Minibinder variants against a Chromobacterium four helix bundle protein

The target was a four helix bundle protein from Chromobacterium.

Target sequence: MRKRTHRKVWQLPPQGIPGLPVGSPMSPLADHCQTRSLKRMLTADRPPSEWVPRDVNELIYLSNTVAKLVKRYPEYATADRLAIGRELQGVLSEAKRRRREHGHYGLTGGEWTALRRTVATLQSWLETVPTQRIFAAEMEVDRAMVADDLGKAA

Starting binder sequence: MVLVTPRKDGKKLLFNIRIIQDEYFTLDADDKGLVSGILVIRLKDKDGVEQFLGVRITFKLPDDGNPVEINKAVEYPEPVEDDVEVEARAQFND

Modelled complex:
């Protein structure tokens, strides 16, 4: 009697991710997103003169992630969101310039108000974005930032 | 900078995680000297189906600020096929 042999083919588990409960595959990722959102909003609430470079880098990461999301998913590219993203990017650019020139981060009261508003608005919007899409965009941001660091080291 | 190098080894995905702190990337340990974070893993099969995995990371932060190297493994019921794309990044709560 001839037995048919089927080669086992690896497939992604339909519901399981190793190290996570069945039916909750994004739980550690969702928890991480929430923690990061809180950190960004707390940073924006502190006076910019108290910021360290890591604080600014985290806000730049938010700005870059939003830019990747609107590029990767055109339905996110509403006029309001694009304007808010440009506003955040502009304020962060000014903070970095003033640190280079004066030795500390600084924003005017109007700029700081704009920073807090743009960060809160974008973080609130990210709560509506599927976690998978957030991490897909963030991987592109991470890839670009690592490439920049390696290029500078050379 | 955080650099994650994935490798397939039969049923296992192996991740070498190298962490280099600098002016723009610093880590803060808790009151026990521990840093917590997440390894984000993207798997993409030959048909373009993506899946994301989260694996928690915890390690003792060196007092001297030297680079940190961590190895993690994820095991599957069957060998991971060669045409599955694997990409990973580590992100930390600090």
């Amino acid at each position: 009697m001839r037995k048919r042999t089927h080669r086992k083919v690896w497939q992604l588990p339909p519901q399981g991710i190793p190290g996570l409960p069945v039916g909750s595959p994004m739980s550690p990722l969702a928890d991480h997103c929430q923690t990061r959102s809180l950190k960004r909003m707390l940073t924006a609430d502190r006076p910019p003169s108290e910021w360290v470079p890591r604080d600014v880098n985290e806000l730049i990461y938010l700005s870059n992630t939003v830019a990747k999301l609107v590029k990767r998913y055109p339905e996110y590219a509403t006029a309001d969101r694009l304007a808010i993203g440009r506003e955040l990017q502009g304020v962060l650019s000014e903070a970095k310039r003033r640190r280079r020139e004066h030795g500390h981060y600084g924003l005017t009261g109007g700029e700081w108000t704009a920073l807090r508003r743009t960060v809160a608005t974008l973080q609130s919007w990210l709560e509506t974005v599927p976690t998978q899409r957030i991490f897909a965009a963030e991987m592109e941001v991470d890839r670009a930032m690592v490439a920049d660091d390696l290029g500078k080291a050379a | 900078m955080v650099l994650v190098t994935p490798r397939k080894d039969g049923k296992k995905l192996l991740f070498n995680i190298r962490i280099i702190q600098d002016e723009y990337f610093t880590l803060d340990a808790d009151d026990k000297g521990l840093v917590s974070g997440i390894l984000v893993i993207r798997l993409k099969d030959k048909d373009g189906v993506e899946q994301f995995l989260g694996v928690r990371i915890t390690f003792k932060l060196p007092d001297d600020g030297n680079p940190v190297e961590i190895n993690k493994a994820v095991e599957y019921p069957e060998p991971v096929e060669d045409d599955v794309e694997v990409e990973a990044r580590a992100q930390f709560n600090d």

All structures and effects described here were computed, and none was confirmed by experiment.

Trial 1. The binder loop substitution V80Y increased predicted affinity and was kept. V80 had rested against target W10, whereas Y80 made no steady contact, and neighbouring E81 also left W10. Binder F52 gained a backbone hydrogen bond to target Q132, so the benefit may have been indirect.

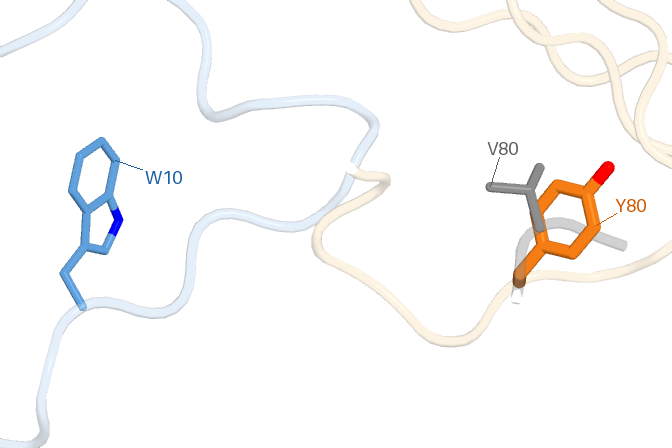
V80Y beside target W10, with the old side chain gray, the new one orange and the target blue. Here and below, any dashes link polar atoms that lie close in one sampled model; the text counts only contacts that most of the models share.

Trial 2. With R89M, predicted affinity fell sharply below that of the best design so far. Binder R89, on strand 6, had lain against target M139, D142 and R143. Methionine removed a positive charge close to R143, yet the variant could not be placed reliably, leaving no contacts to explain the loss.

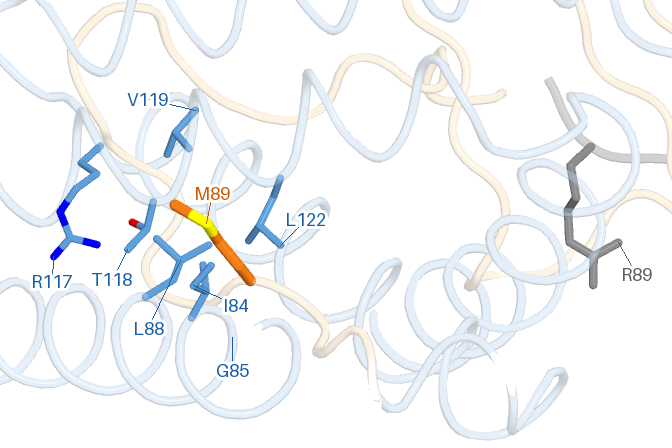
R89M overlaid on the earlier pose, with target I84, L88, R117, T118 and L122.

Trial 3. F52T and G54L, both on strand 4, together underperformed badly in silico. Binder F52 had packed against target F135, A136 and M139, while G54 grazed target P28 and L29. No dependable binding mode remained. Lost aromatic packing or crowding by leucine could each have been responsible.

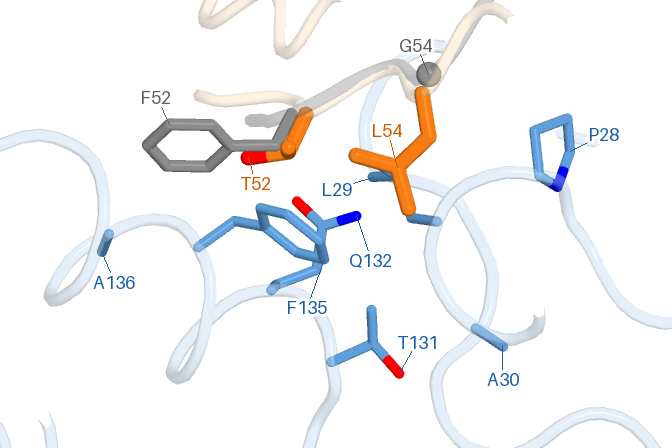
F52T and G54L on the earlier pose, near target P28, L29, Q132, F135 and A136.

Trial 4. Combining Y24E, I38N and Q51Y was predicted to destabilize the complex greatly. Binder I38 had contacted target P28, L29 and H32, Q51 had touched target P14, and Y24 had no steady partner. The variant's placement was uncertain. A polar asparagine on the largely nonpolar patch beneath position 38 was a plausible cause, though it was not tested alone.

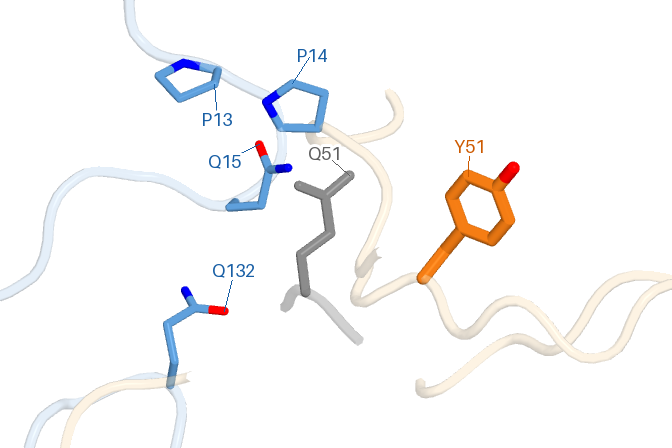
Q51Y on the earlier pose, with target P13, P14, Q15 and Q132.

Trial 5. Predicted affinity decreased with the loop substitution Y76I. Neither side chain contacted the target steadily, but the binder shifted, separating its M1 from target L150 and its R89 from target R143. The tyrosine may have helped indirectly by shaping the loop.

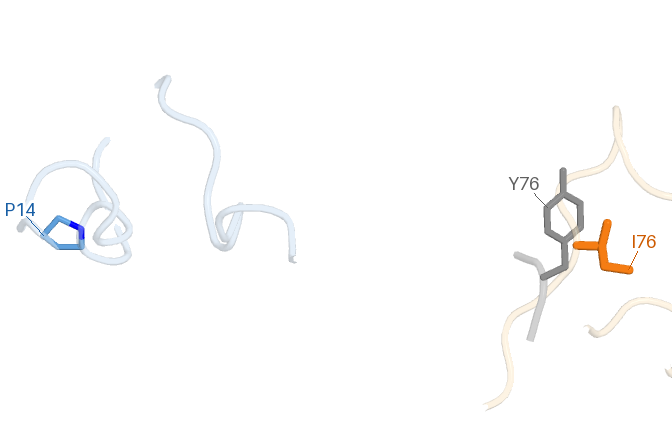
Y76I with target P14.

Trial 6. The strand 4 charge reversal R56E lowered predicted affinity steeply. Binder R56 had packed against target P28 and formed a salt bridge with target D31; E56 only brushed P28. The binder moved, and new contacts from V40 to target M139 and from D94 to target K39 evidently did not compensate. Losing the positive partner for D31 was the likely cost.

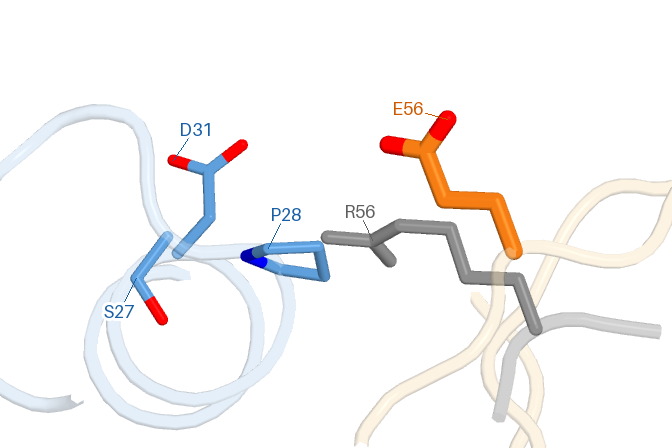
R56E with target S27, P28 and D31.

Trial 7. A variant carrying L53R, G54Y and Y76A strongly underperformed in silico. Binder L53 had lightly touched target P14 and L29, G54 had skimmed target P28 and L29, and Y76 had no lasting contact. No reliable complex emerged. Added charge and bulk beside these nonpolar residues may have interfered, but the three effects could not be separated.

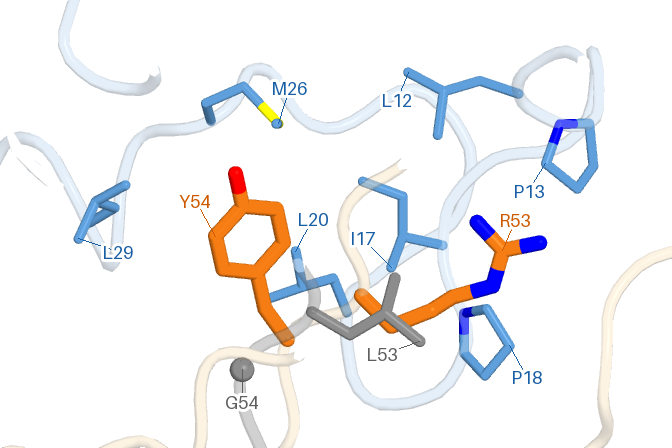
G54Y and L53R among target L12, P13, I17, P18, L20, M26 and L29.

Trial 8. E81P paired with R89M outperformed the best design so far in silico, and both were carried forward. In a shifted pose, binder P81 packed against target W10, where E81 had made no steady contact. M89 lay against target F135, E138, M139 and D142, without arginine's like charge near target R143. Binder M1 also reached target V146, and T26 gained a hydrogen bond to target R54. Since R89M alone had fared so poorly, any benefit from methionine apparently depended on the proline, which may have stiffened its loop.

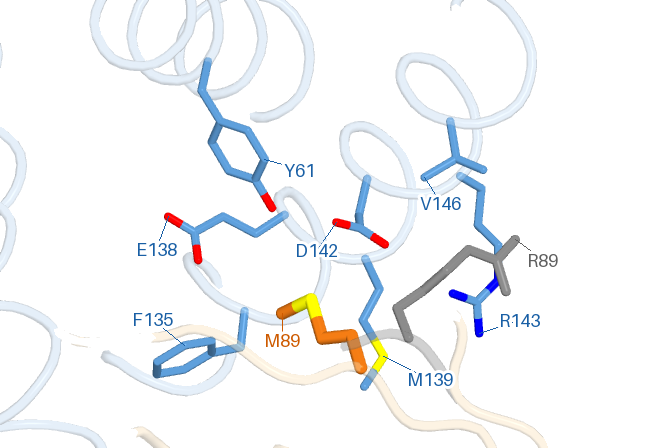
R89M with target Y61, F135, E138, M139, D142, R143 and V146.

Trial 9. Together, I41V, E75L and D94N caused a large decrease in predicted affinity. Binder I41 had only grazed target M139, E75 had no steady partner, and D94 had made a backbone hydrogen bond to target K39. The variant had no trustworthy pose, which these modest contacts did not explain.

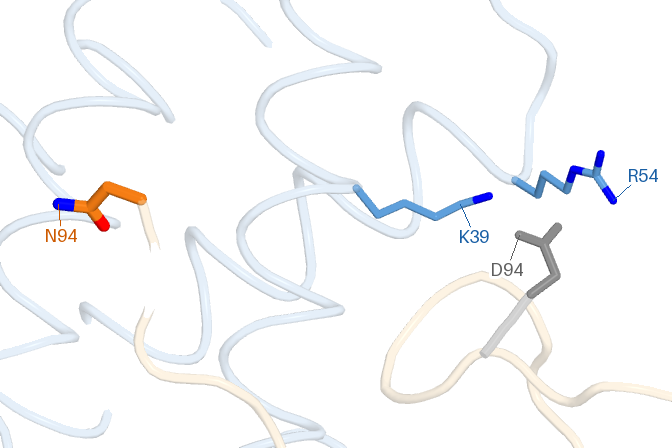
D94N on the earlier pose, with target K39 and R54.

Trial 10. E23F, L53M and P77H were jointly predicted to destabilize the complex severely. Binder E23 had packed against target P53 and formed a salt bridge with target R99; L53 had contacted target L12, while P77 lacked a regular partner. The new binding mode was unresolved. Phenylalanine could not keep the salt bridge, which may have contributed.

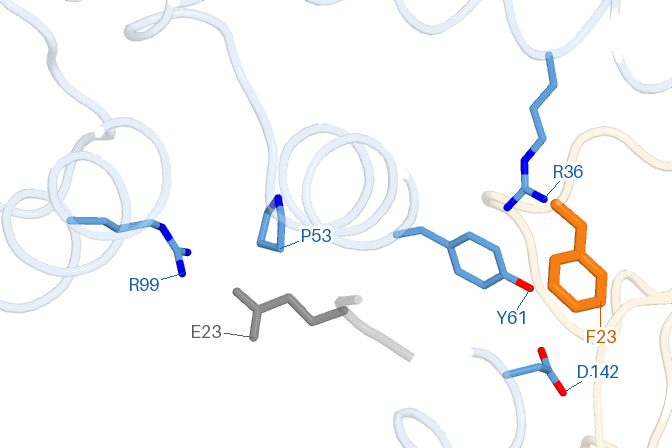
E23F on the earlier pose, with target R36, P53, Y61, R99 and D142.

Trial 11. The set T26M, R56A and Y76R underperformed in silico. Binder M26 packed against target R54 in place of threonine's hydrogen bond, A56 lost target P28 and D31, and R76 lost tyrosine's contact with target L12. The pose shifted, and binder P81 left target W10. The result agreed with the single substitutions at positions 56 and 76, without singling out either.

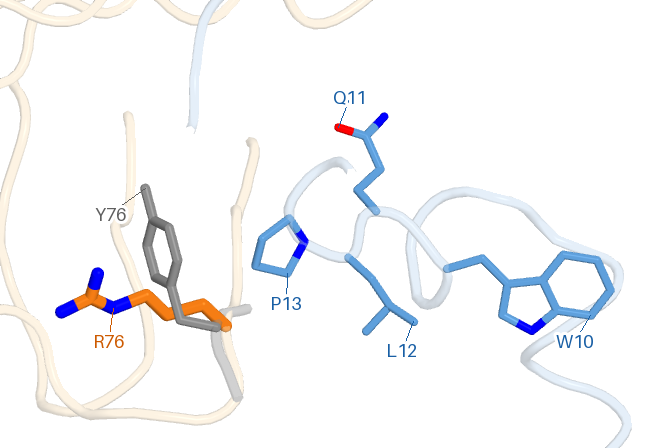
Y76R with target W10, Q11, L12 and P13.

Trial 12. Predicted affinity dropped markedly with E23M, L53M and F92Y. Binder E23 had paired with target R99, L53 had rested on target L12, and F92 had just reached target H32. The variant could not be positioned with confidence. As in trial 10, removal of E23 came with L53M, so their contributions remained entangled.

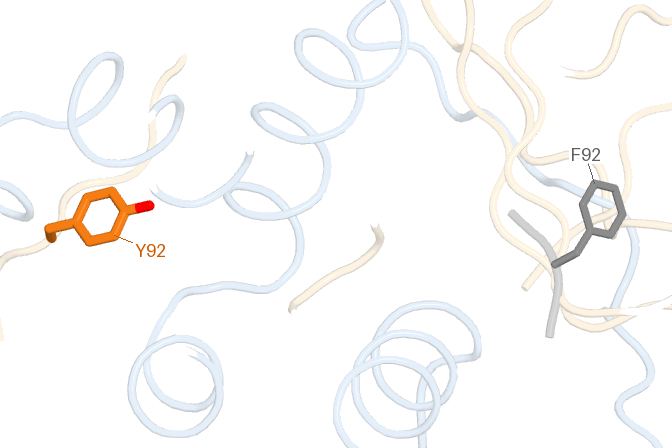
F92Y on the earlier pose, with no target residue near enough to draw.

Trial 13. R42M, P77A and D94N were together predicted to stabilize the complex, and all were retained. Binder A77 gained packing against target R2, M42 touched target M139 less than arginine had, and N94 preserved the backbone hydrogen bond to target K39. Elsewhere, binder M1 added target D149, and E23 formed a backbone-to-backbone hydrogen bond with target R54. Removing proline may have let the loop adjust, but no substitution could be credited individually.

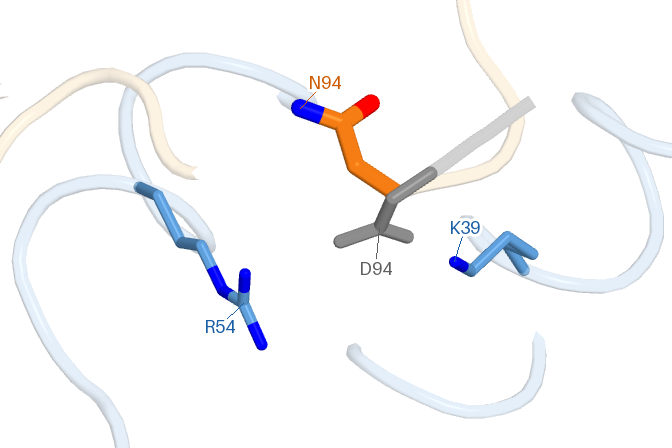
D94N with target K39 and R54.

Trial 14. With L13S, E75D and Q91F, the binder underperformed by a wide margin in silico. Its Q91 had hydrogen-bonded to target H32, R36, Y61 and E138, whereas its L13 and E75 had no steady target contacts. No convincing pose was found. Phenylalanine could not sustain that polar network, although serine on strand 2 might also have weakened the fold.

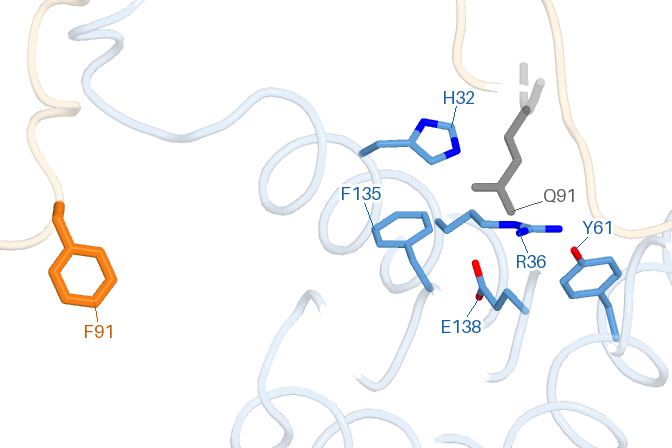
Q91F on the earlier pose, with target H32, R36, Y61, F135 and E138.

Trial 15. F52Y alone greatly decreased predicted affinity. Binder F52 had nestled among target Q132, F135, A136 and M139, and the tyrosine variant lacked a reliable placement. The sole difference was a hydroxyl group, suggesting that this mostly nonpolar site had no room or hydrogen-bond partner for it.

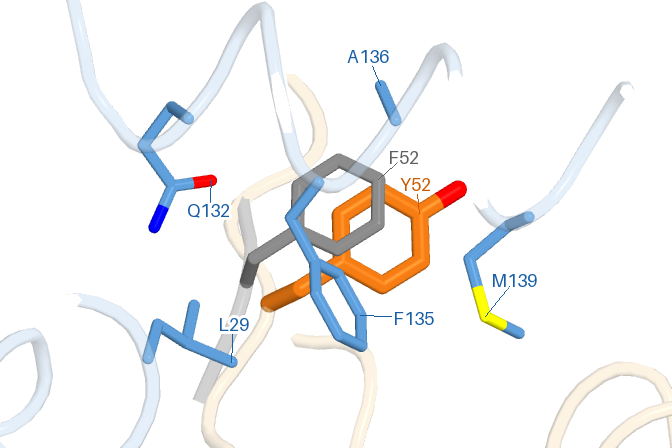
F52Y on the earlier pose, with target L29, Q132, F135, A136 and M139.

The trial 13 design ranked highest overall. Carrying R42M, P77A, V80Y, E81P, R89M and D94N, it far outperformed the start in silico and had a confidently predicted interface.

Final binder sequence: MVLVTPRKDGKKLLFNIRIIQDEYFTLDADDKGLVSGILVIMLKDKDGVEQFLGVRITFKLPDDGNPVEINKAVEYAEPYPDDVEVEAMAQFNN

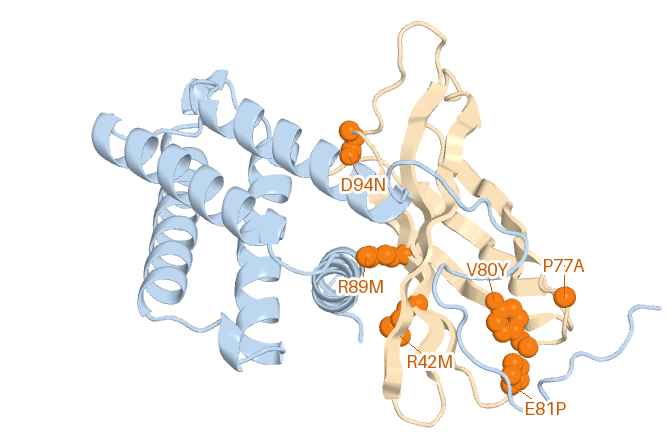
The final complex, with the target pale blue, the binder pale orange and side chains differing from the start as orange spheres.

Against this target, the predictions favored a nonpolar centre: binder F52, V40 and I38 over the target surface around P28, L29, F135 and M139. Methionine at binder position 89 joined that patch, but was favored only alongside P81, which packed against target W10. Around the centre, the preferred design matched charges and hydrogen bonds, with binder R56 against target D31, E23 against target R99, and Q91 among target H32, R36, Y61 and E138. Single substitutions supported phenylalanine at 52, arginine at 56 and tyrosine at 76 and 80; the other preferences rested on combined substitutions or modelled contacts.

The predictions argued against a hydroxyl on the ring at binder position 52, a negative charge at 56 and isoleucine at 76. Less directly, they disfavored a polar residue at 38, bulk at 54, and nonpolar replacements at 23 or 91.